# Nanobody binding to a Hymenobacter carboxypeptidase-like regulatory domain

The target is a carboxypeptidase-like regulatory domain-containing protein from Hymenobacter, possibly just one domain of it.

Target sequence: MSPSMSQMNTFLLLLALVLSLGTAHGQPTRILTGRLLDDRLEVVPRANIYARDTILIGTTDLEGYFKLDVPVTTTTLHFTAIGYEVTTLKLSRECVNLEVLLLLASTHDFMSVRRVNRQEFKRFKHLPQLYQQAYEKGLFKSRAPCASPFFTNWVPRPANR

Starting nanobody, numbered sequentially along the chain: EVQLVESGGGLVQPGGSLRLSCAASDYNFNIYIAGWYRQAPGKGREFVAAIKFPGRTLYADSVKGRFTISRDNSKNTVYLQMNSLRAEDTAVYYCAAFTSSSTTYDYWGQGTQVTVSS

Predicted starting complex, target first:
């Protein structure tokens, strides 16, 4: 539901009053919706969704859909489920329909850290093809995500970078 | 500017235990991936263990079964429990972390000395 310009001005004034009272309550929020599939393009029900502060803010339903009410200052979401790598999205102001893919986690029992990172990055690089396939099958409405997933290595870069 | 502060290092006999802690100086800094690295004299910095939100762990082969990495999200702190310590575990141990909102910066602590000696 999109408020009118008059309603937005009133909402902004109410937010300013809450902030002047020195409380942490009343931050403005926005609604994000979307769908979560895995790398086999199957639904991932009851996946957990966390905000920047590692706070659980929602779950997916039996068809993989979700609806989130998040502070507008939220910049990152993490999508998690048992057996999958975490997918992390960097949010933008314009993107409100999130189409998200989870990648199956691999076993690391006999792999070096370098090999783990390389294998996970290779799977991450295949995301564009998976988005295209989900679009072609009518599972996603866009060929590419409007909120960009990003990759994080298990091993941070050396301090001299 | 975020600083990571390590603590818990020291001198211990072979077979002993130590628990290292790593805390972020900024309470708004949320650790997404944290890890422990070590550097012995004359050697390069070596991966020891990492933990990725919400709880997945990864260990170097040389420490599996002896070391345990964990985190306390309420304290924004990461721990390394080191058991069955050996002389070859002697090193300066560094904590490193990424935030949930950044992919371009690695944050490192100043290091804490662990010495395993008879």
């Amino acid at each position: 539901m999109s408020p009118s310009m008059s309603q937005m001005n009133t909402f902004l004034l109410l937010l300013a009053l809450v902030l002047s009272l020195g409380t942490a309550h009343g931050q403005p929020t926005r609604i994000l919706t979307g769908r979560l599939l895995d790398d086999r393009l199957e639904v991932v029900p009851r996946a957990n969704i966390y905000a920047r502060d590692t706070i659980l803010i929602g779950t997916t339903d039996l068809e993989g859909y979700f609806k989130l009410d998040v502070p507008v200052t939220t910049t990152t979401l993490h999508f998690t489920a048992i057996g999958y790598e975490v997918t992390t999205l960097k949010l933008s102001r314009e993107c409100v329909n999130l189409e998200v893919l989870l990648l199956l986690a691999s076993t690391h029992d006999f792999m070096s850290v370098r090999r783990v990172n390389r294998q996970e990055f290779k799977r991450f690089k295949h995301l564009p093809q998976l988005y295209q396939q989900a679009y072609e099958k009518g599972l996603f409405k866009s060929r590419a995500p409007c909120a960009s997933p990003f990759f994080t290595n298990w091993v941070p870069r050396p301090a001299n970078r | 500017e975020v600083q990571l502060v390590e603590s818990g290092g020291g001198l211990v006999q072979p077979g002993g235990s130590l628990r290292l802690s790593c805390a972020a100086s900024d309470y708004n800094f949320n650790i997404y991936i944290a890890g422990w690295y070590r550097q012995a004299p004359g050697k390069g910095r070596e991966f020891v263990a990492a933990i990725k939100f919400p709880g997945r762990t990864l260990y170097a082969d040389s420490v599996k079964g002896r070391f345990t990495i964990s985190r306390d999200n309420s304290k924004n702190t990461v721990y390394l429990q080191m058991n069955s310590l050996r002389a070859e575990d002697t090193a300066v141990y560094y904590c490193a972390a990424f935030t949930s909102s950044s992919t371009t910066y690695d944050y490192w602590g100043q290091g804490t000395q662990v010495t395993v000696s008879s």

All structures and binding effects here are computed, not measured, and may be mistaken.

## CDR1 and CDR2

With N30S, the predicted association of the nanobody with the target seems to hold. In CDR1, N30 only grazes target R52 and D53, and the shorter serine rests against D53. Binder R56 also picks up a hydrogen bond to the backbone of target S106. Exchanging one small polar residue for another at such a light contact apparently matters little, and the starting design remains the baseline.

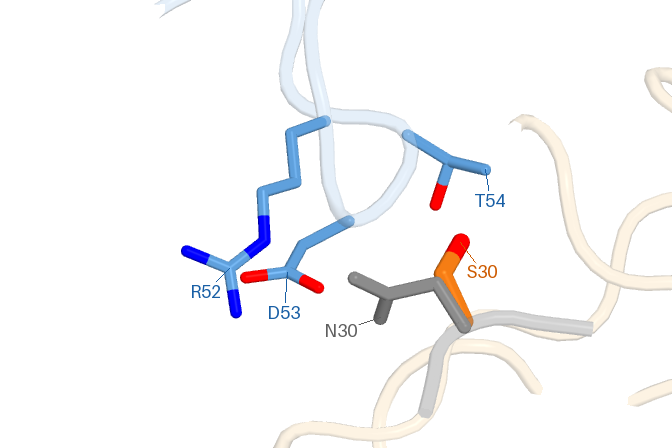
N30S beside target R52, D53 and T54, with the old side chain in gray, the new one in orange and target residues in blue. Here and below, any dashes link polar atoms that lie close in one sampled model; some don't hold up in repeat predictions, and the text doesn't count them.

When R56K is applied, predicted binding persists about unchanged. The CDR2 arginine forms salt bridges with target E85 and E120, hydrogen-bonds to H108 and lies against W154. Lysine keeps only the E85 and W154 contacts, while binder I33 gains packing on W154. The retained charge and the extra packing may cover the loss. The baseline keeps R56.

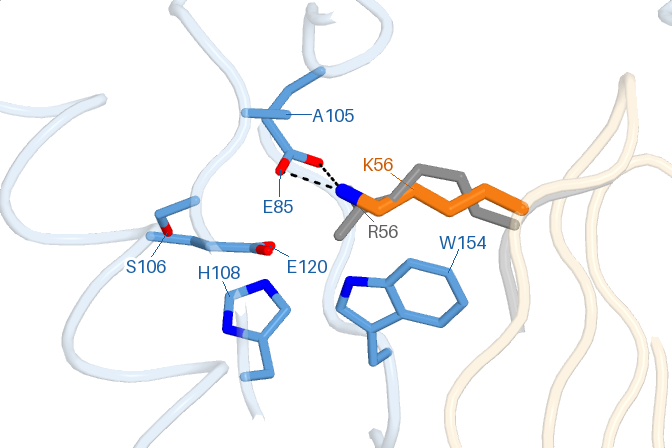
R56K among target E85, A105, S106, H108, E120 and W154.

When introduced into this binder, A50F has little effect on modelled binding. The CDR2 alanine sits against target W154, whereas phenylalanine reaches V155 and P156. Elsewhere, binder I33 meets target W154 and binder W108 meets target R161, but binder L58 loses target V113 and binder R45 comes near the like-charged R161. The ring seems to trade contacts without a net gain, so it is not kept.

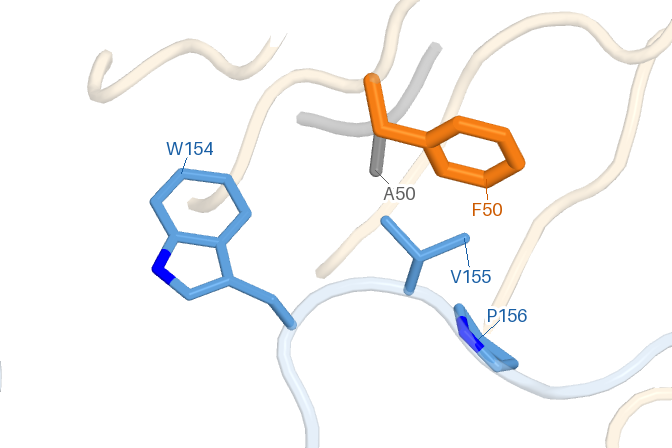
A50F next to target W154, V155 and P156.

## The strands around target H78

With S100R, the computed association deteriorates. The CDR3 serine brushes target T76, H78, T88 and F150, and the arginine variant cannot be placed on the target with confidence. A long, charged side chain may fit poorly against this surface, though there are no reliable contacts to confirm it. The baseline is unchanged.

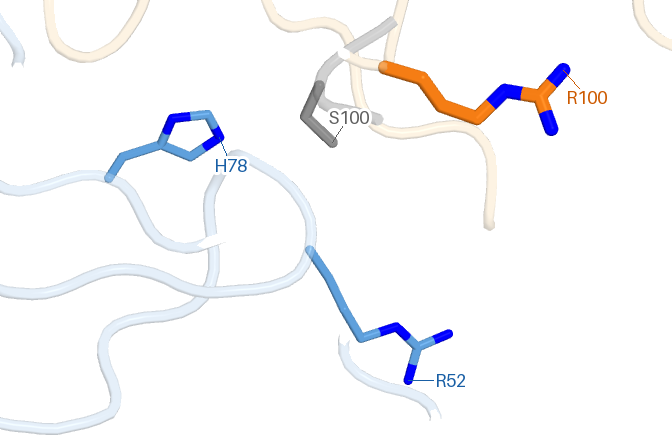
S100R with target R52 and H78.

When F53A is applied, binding is predicted to weaken sharply. In CDR2, F53 lies across target Y50, T54 and H78, where a flat ring can cover both aromatic and threonine side chains. The alanine variant has no dependable binding mode, which suggests that this packing helps anchor the nanobody. F53 stays.

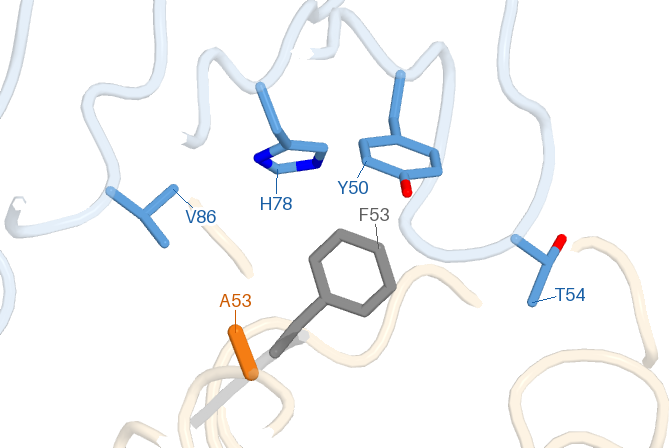
F53A near target Y50, T54, H78 and V86.

## The W154 loop and the acidic pair E85 and E120

When introduced into this binder, F98R improves predicted binding. The CDR3 phenylalanine contacts target T152 and P156. Arginine keeps T152, gives up P156 and approaches target R157, a like charge that would normally be unfavorable. Meanwhile, binder I33 gains packing on target W154 and binder W108 on target R157. The benefit may come from this resettling along the loop, since the arginine's own contacts do not explain it. F98R becomes the baseline.

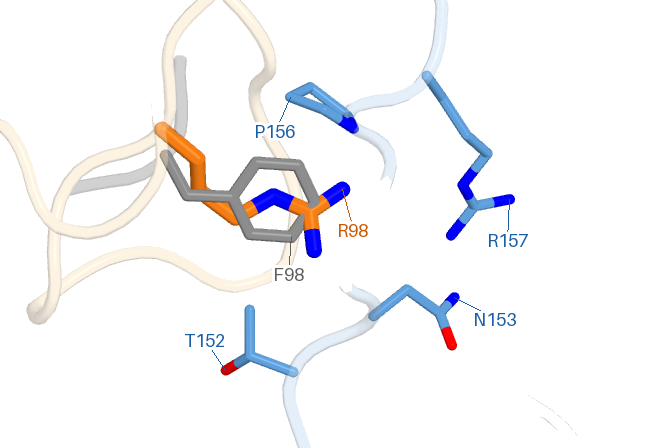
F98R alongside target T152, N153, P156 and R157.

With R56H, the modelled association appears to hold. Histidine still lies against target E85 and W154, but lacks the arginine's salt bridges to E85 and E120 and its hydrogen bond to the S106 backbone. Binder R98 gains a hydrogen bond to the backbone of target N153, and binder N30 leaves target D53. In this pose, the salt bridges from position 56 seem dispensable or are compensated. The mutation is not carried forward.

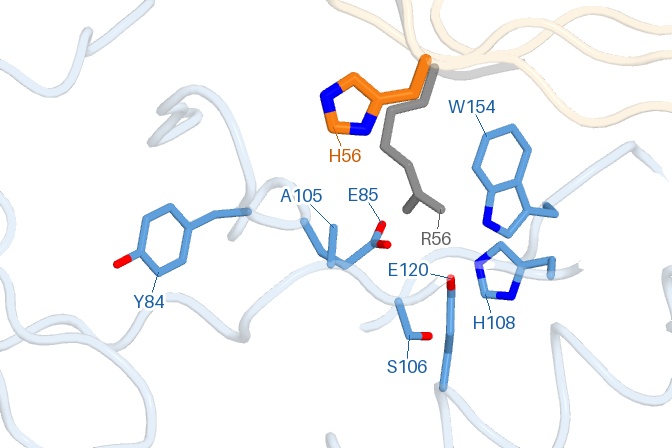
R56H among target Y84, E85, A105, S106, H108, E120 and W154.

When P54L is applied, the interaction is expected to weaken. The CDR2 proline rests on target T80. Leucine keeps that contact and adds Y50, and binder F53 gains packing on target H78, but binder R56 loses its salt bridge to target E120. Proline restricts the backbone, so replacing it may disturb the loop by more than the extra packing repays. The baseline keeps P54.

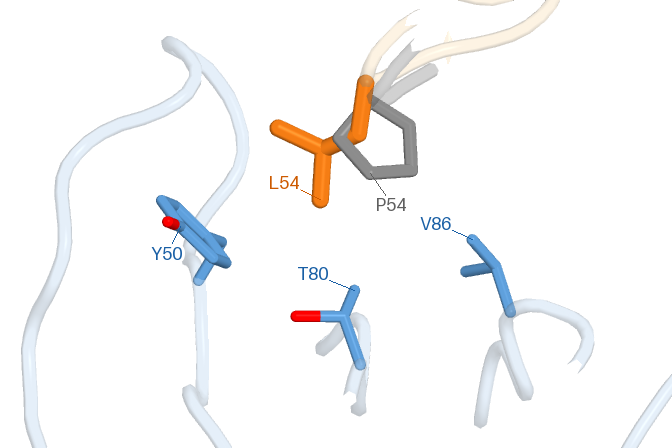
P54L beside target Y50, T80 and V86.

When introduced into this binder, K52W severely impairs predicted binding. This CDR2 lysine suits its surroundings: its amine pairs with target E85 and E120 while its aliphatic stem lies on W154. The tryptophan variant yields no trustworthy pose. Lost charge, added bulk or both could be responsible, and K52 is retained.

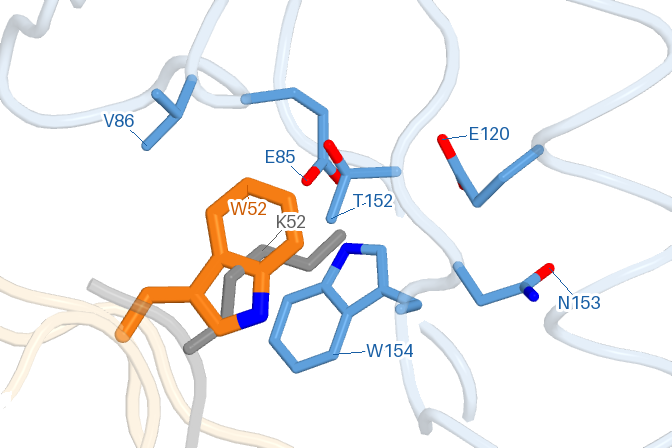
K52W among target E85, V86, E120, T152, N153 and W154.

## CDR3 and the seating of CDR2

With A97L, the predicted association stays much the same. A97, at the start of CDR3, only skims target P156, and leucine finds no consistent partner on the target. Binder T103 loses its packing on target F150 at no evident cost. The added bulk seems to contribute nothing to the interface, and the baseline remains F98R.

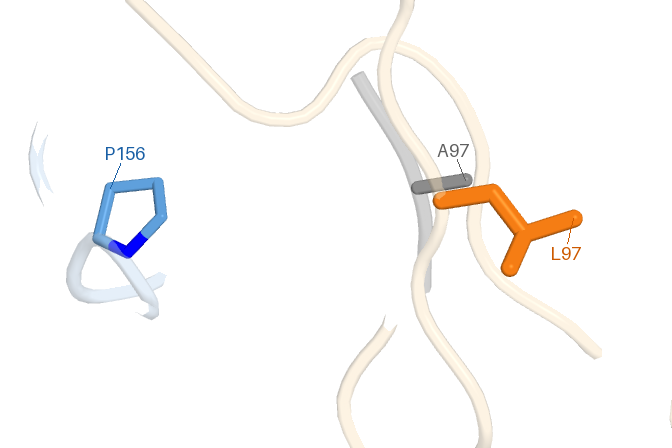
A97L near target P156.

When S100P is applied, modelled binding strengthens. In this baseline, S100 hydrogen-bonds to target D53. Proline instead packs against target H78 and V86, and the nanobody shifts on the target.

CDR1 changes partners as a result. Binder N28 hydrogen-bonds to the backbone of target T54, binder I31 meets target Y50, and binder Y32 moves from target H78 and T88 onto T54, while binder N30 leaves target D53. A compact, rigid, nonpolar ring plausibly suits this spot better than serine or the long arginine, although the gain may belong to the new pose as a whole. The baseline is now F98R/S100P.

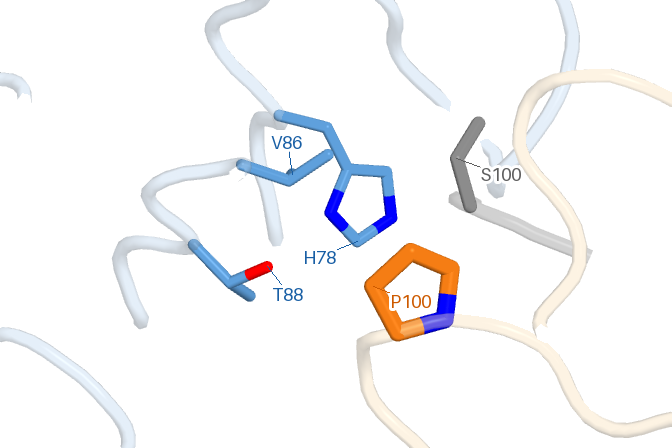
S100P with target H78, V86 and T88, the old binder laid onto the new pose.

When introduced into this binder, R56W impairs computed binding. In the shifted pose, R56 lies along target E85, A105, S106 and W154, forms salt bridges with E85 and E120, and hydrogen-bonds to the S106 backbone. Tryptophan packs on A105, S106, T107 and W154 but makes none of those polar contacts, and new packing of binder F53 on target I82 does not compensate. Since uncharged histidine is tolerated in the earlier pose, the cost may reflect bulk, or a greater need for charge after the shift. The variant is set aside.

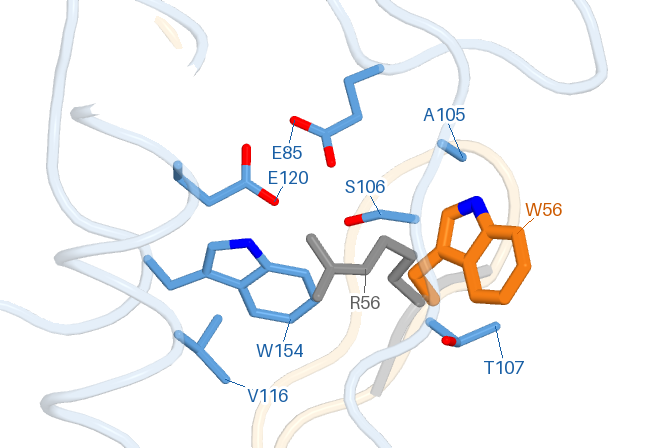
R56W among target E85, A105, S106, T107, V116, E120 and W154.

With R56K on the F98R/S100P baseline, the predicted association improves. Lysine keeps both salt bridges, the bond to the S106 backbone and the packing on target E85, A105 and W154. It adds hydrogen bonds to target S106 and H108, though it also comes close to the positive R123. Binder D26 gains a hydrogen bond to target T54.

The same mutation is neutral in the starting design, where lysine does not reach E120. The intervening mutations seem to position the shorter side chain so that it can engage both glutamates. F98R/S100P/R56K becomes the baseline.

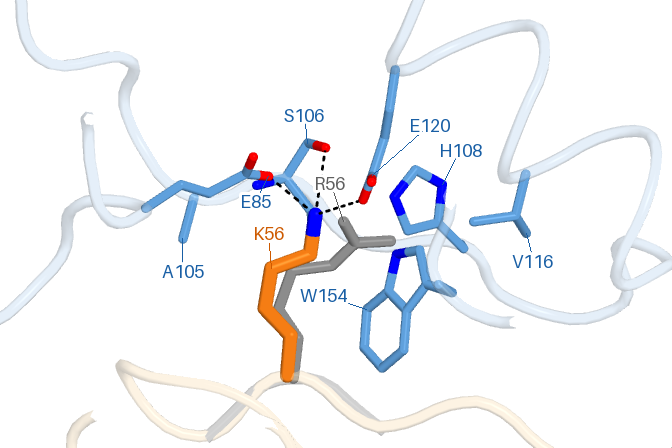
R56K among target E85, A105, S106, H108, V116, E120 and W154.

When P54S is applied, binding is predicted to weaken. P54 now nestles against target G83, Y84 and A105. Serine exchanges that packing for a hydrogen bond to target E85, and binder K56 gains packing on target S106. Both a larger nonpolar residue and a small polar one fall short here, in different poses, which points to proline's shape or backbone restraint as the useful feature. P54 stays.

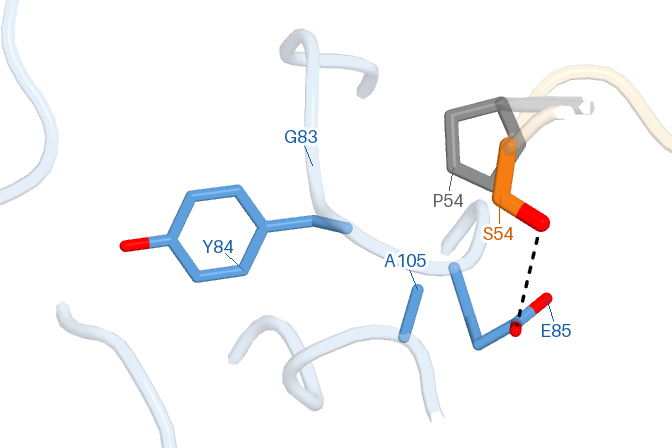
P54S beside target G83, Y84, E85 and A105.

When introduced into this binder, the reversion P100S greatly impairs predicted binding. Serine hydrogen-bonds to target D53 and H78 in place of proline's packing on H78 and V86, and the pose moves again. Binder Y32, I33 and F53 gain contacts with target H78, T152 and Y50, respectively. However, binder D26 and N28 lose their hydrogen bonds to target T54, and binder I31 leaves target Y50. This supports the inference that P100 holds the nanobody in an orientation that engages CDR1, and the baseline keeps it.

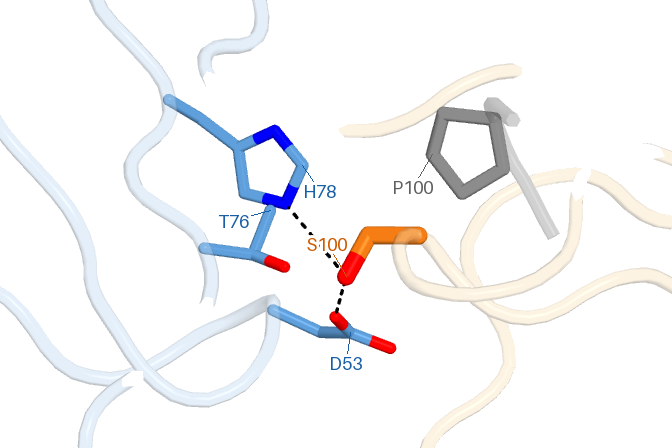
P100S with target D53, T76 and H78, the old binder laid onto the new pose.

## Contacts near target P156 and V113

With T104E, the computed association seems to hold. Threonine and glutamate at this CDR3 position both make only glancing contact with target P156. The new negative charge finds no partner, which probably explains the lack of effect. The baseline is unchanged.

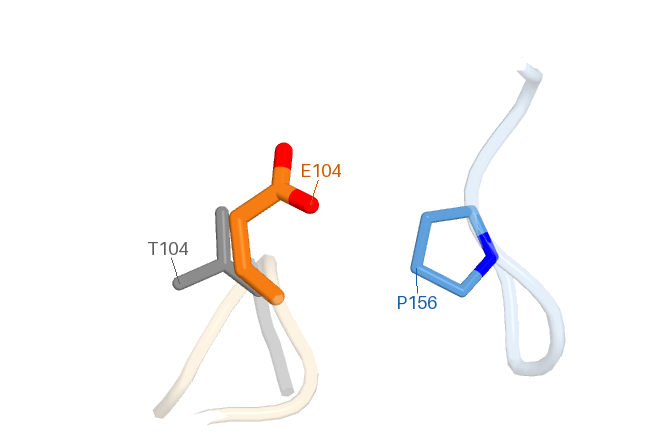
T104E near target P156.

When L58V is applied, modelled binding strengthens. Both CDR2 side chains pack against target V113 and V116, on a helix, and against W154. The only other change is that binder K56 loses its hydrogen bond to the backbone of target S106. The smaller, branched valine may fit this hydrophobic patch more comfortably, but the contacts do not account for the gain. L58V is carried forward.

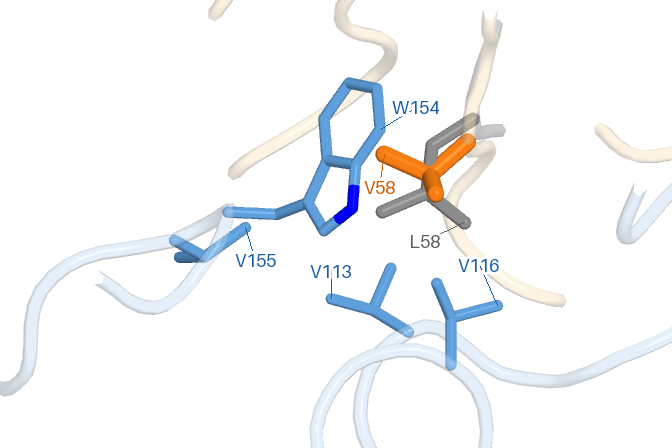
L58V against target V113, V116, W154 and V155.

## The complex and the target's preferences

The best design is R56K/L58V/F98R/S100P. It is predicted to bind far better than the starting nanobody, and its interface is modelled with confidence.

Final sequence: EVQLVESGGGLVQPGGSLRLSCAASDYNFNIYIAGWYRQAPGKGREFVAAIKFPGKTVYADSVKGRFTISRDNSKNTVYLQMNSLRAEDTAVYYCAARTPSSTTYDYWGQGTQVTVSS

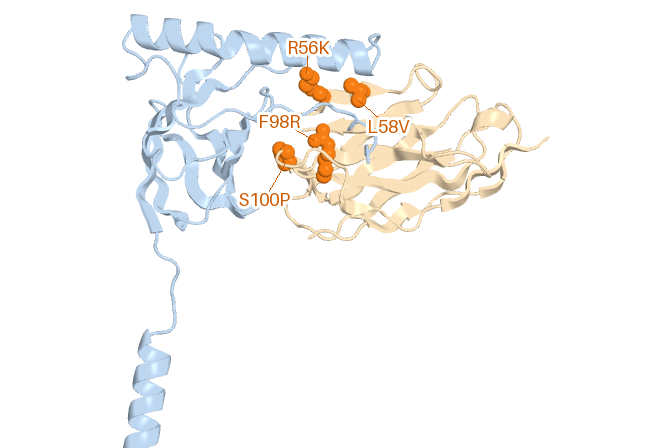
The whole final complex, with the target in pale blue, the binder in pale orange and side chains that differ from the start as orange spheres.

The predictions favor a CDR2 that combines positive charge with hydrophobic packing around target W154. Binder K52 pairs with target E120, and binder K56 with both E85 and E120, while their stems lie on the tryptophan. Binder V58 covers the adjoining V113 and V116 patch, with framework F47 on target V113 and V155. The predictions also favor a large hydrophobic residue at binder position 53, where phenylalanine ends up on target T80, A81 and V86, followed by proline at 54 against target G83, Y84 and A105.

In CDR3, arginine is preferred over phenylalanine at 98, and in the final model it hydrogen-bonds to target T152 and the N153 backbone. Proline is preferred at 100, against target H78 and V86. It accompanies the pose in which binder N28, I31 and Y32 gather around target T54, and in which lysine outperforms arginine at 56.

The predictions disfavor tryptophan at binder positions 52 and 56, alanine at 53, leucine or serine at 54, and arginine or serine at 100. The mutations tried at 30, 50, 97 and 104 make little difference. Extra packing or a new hydrogen bond does not appear to pay when it costs either proline.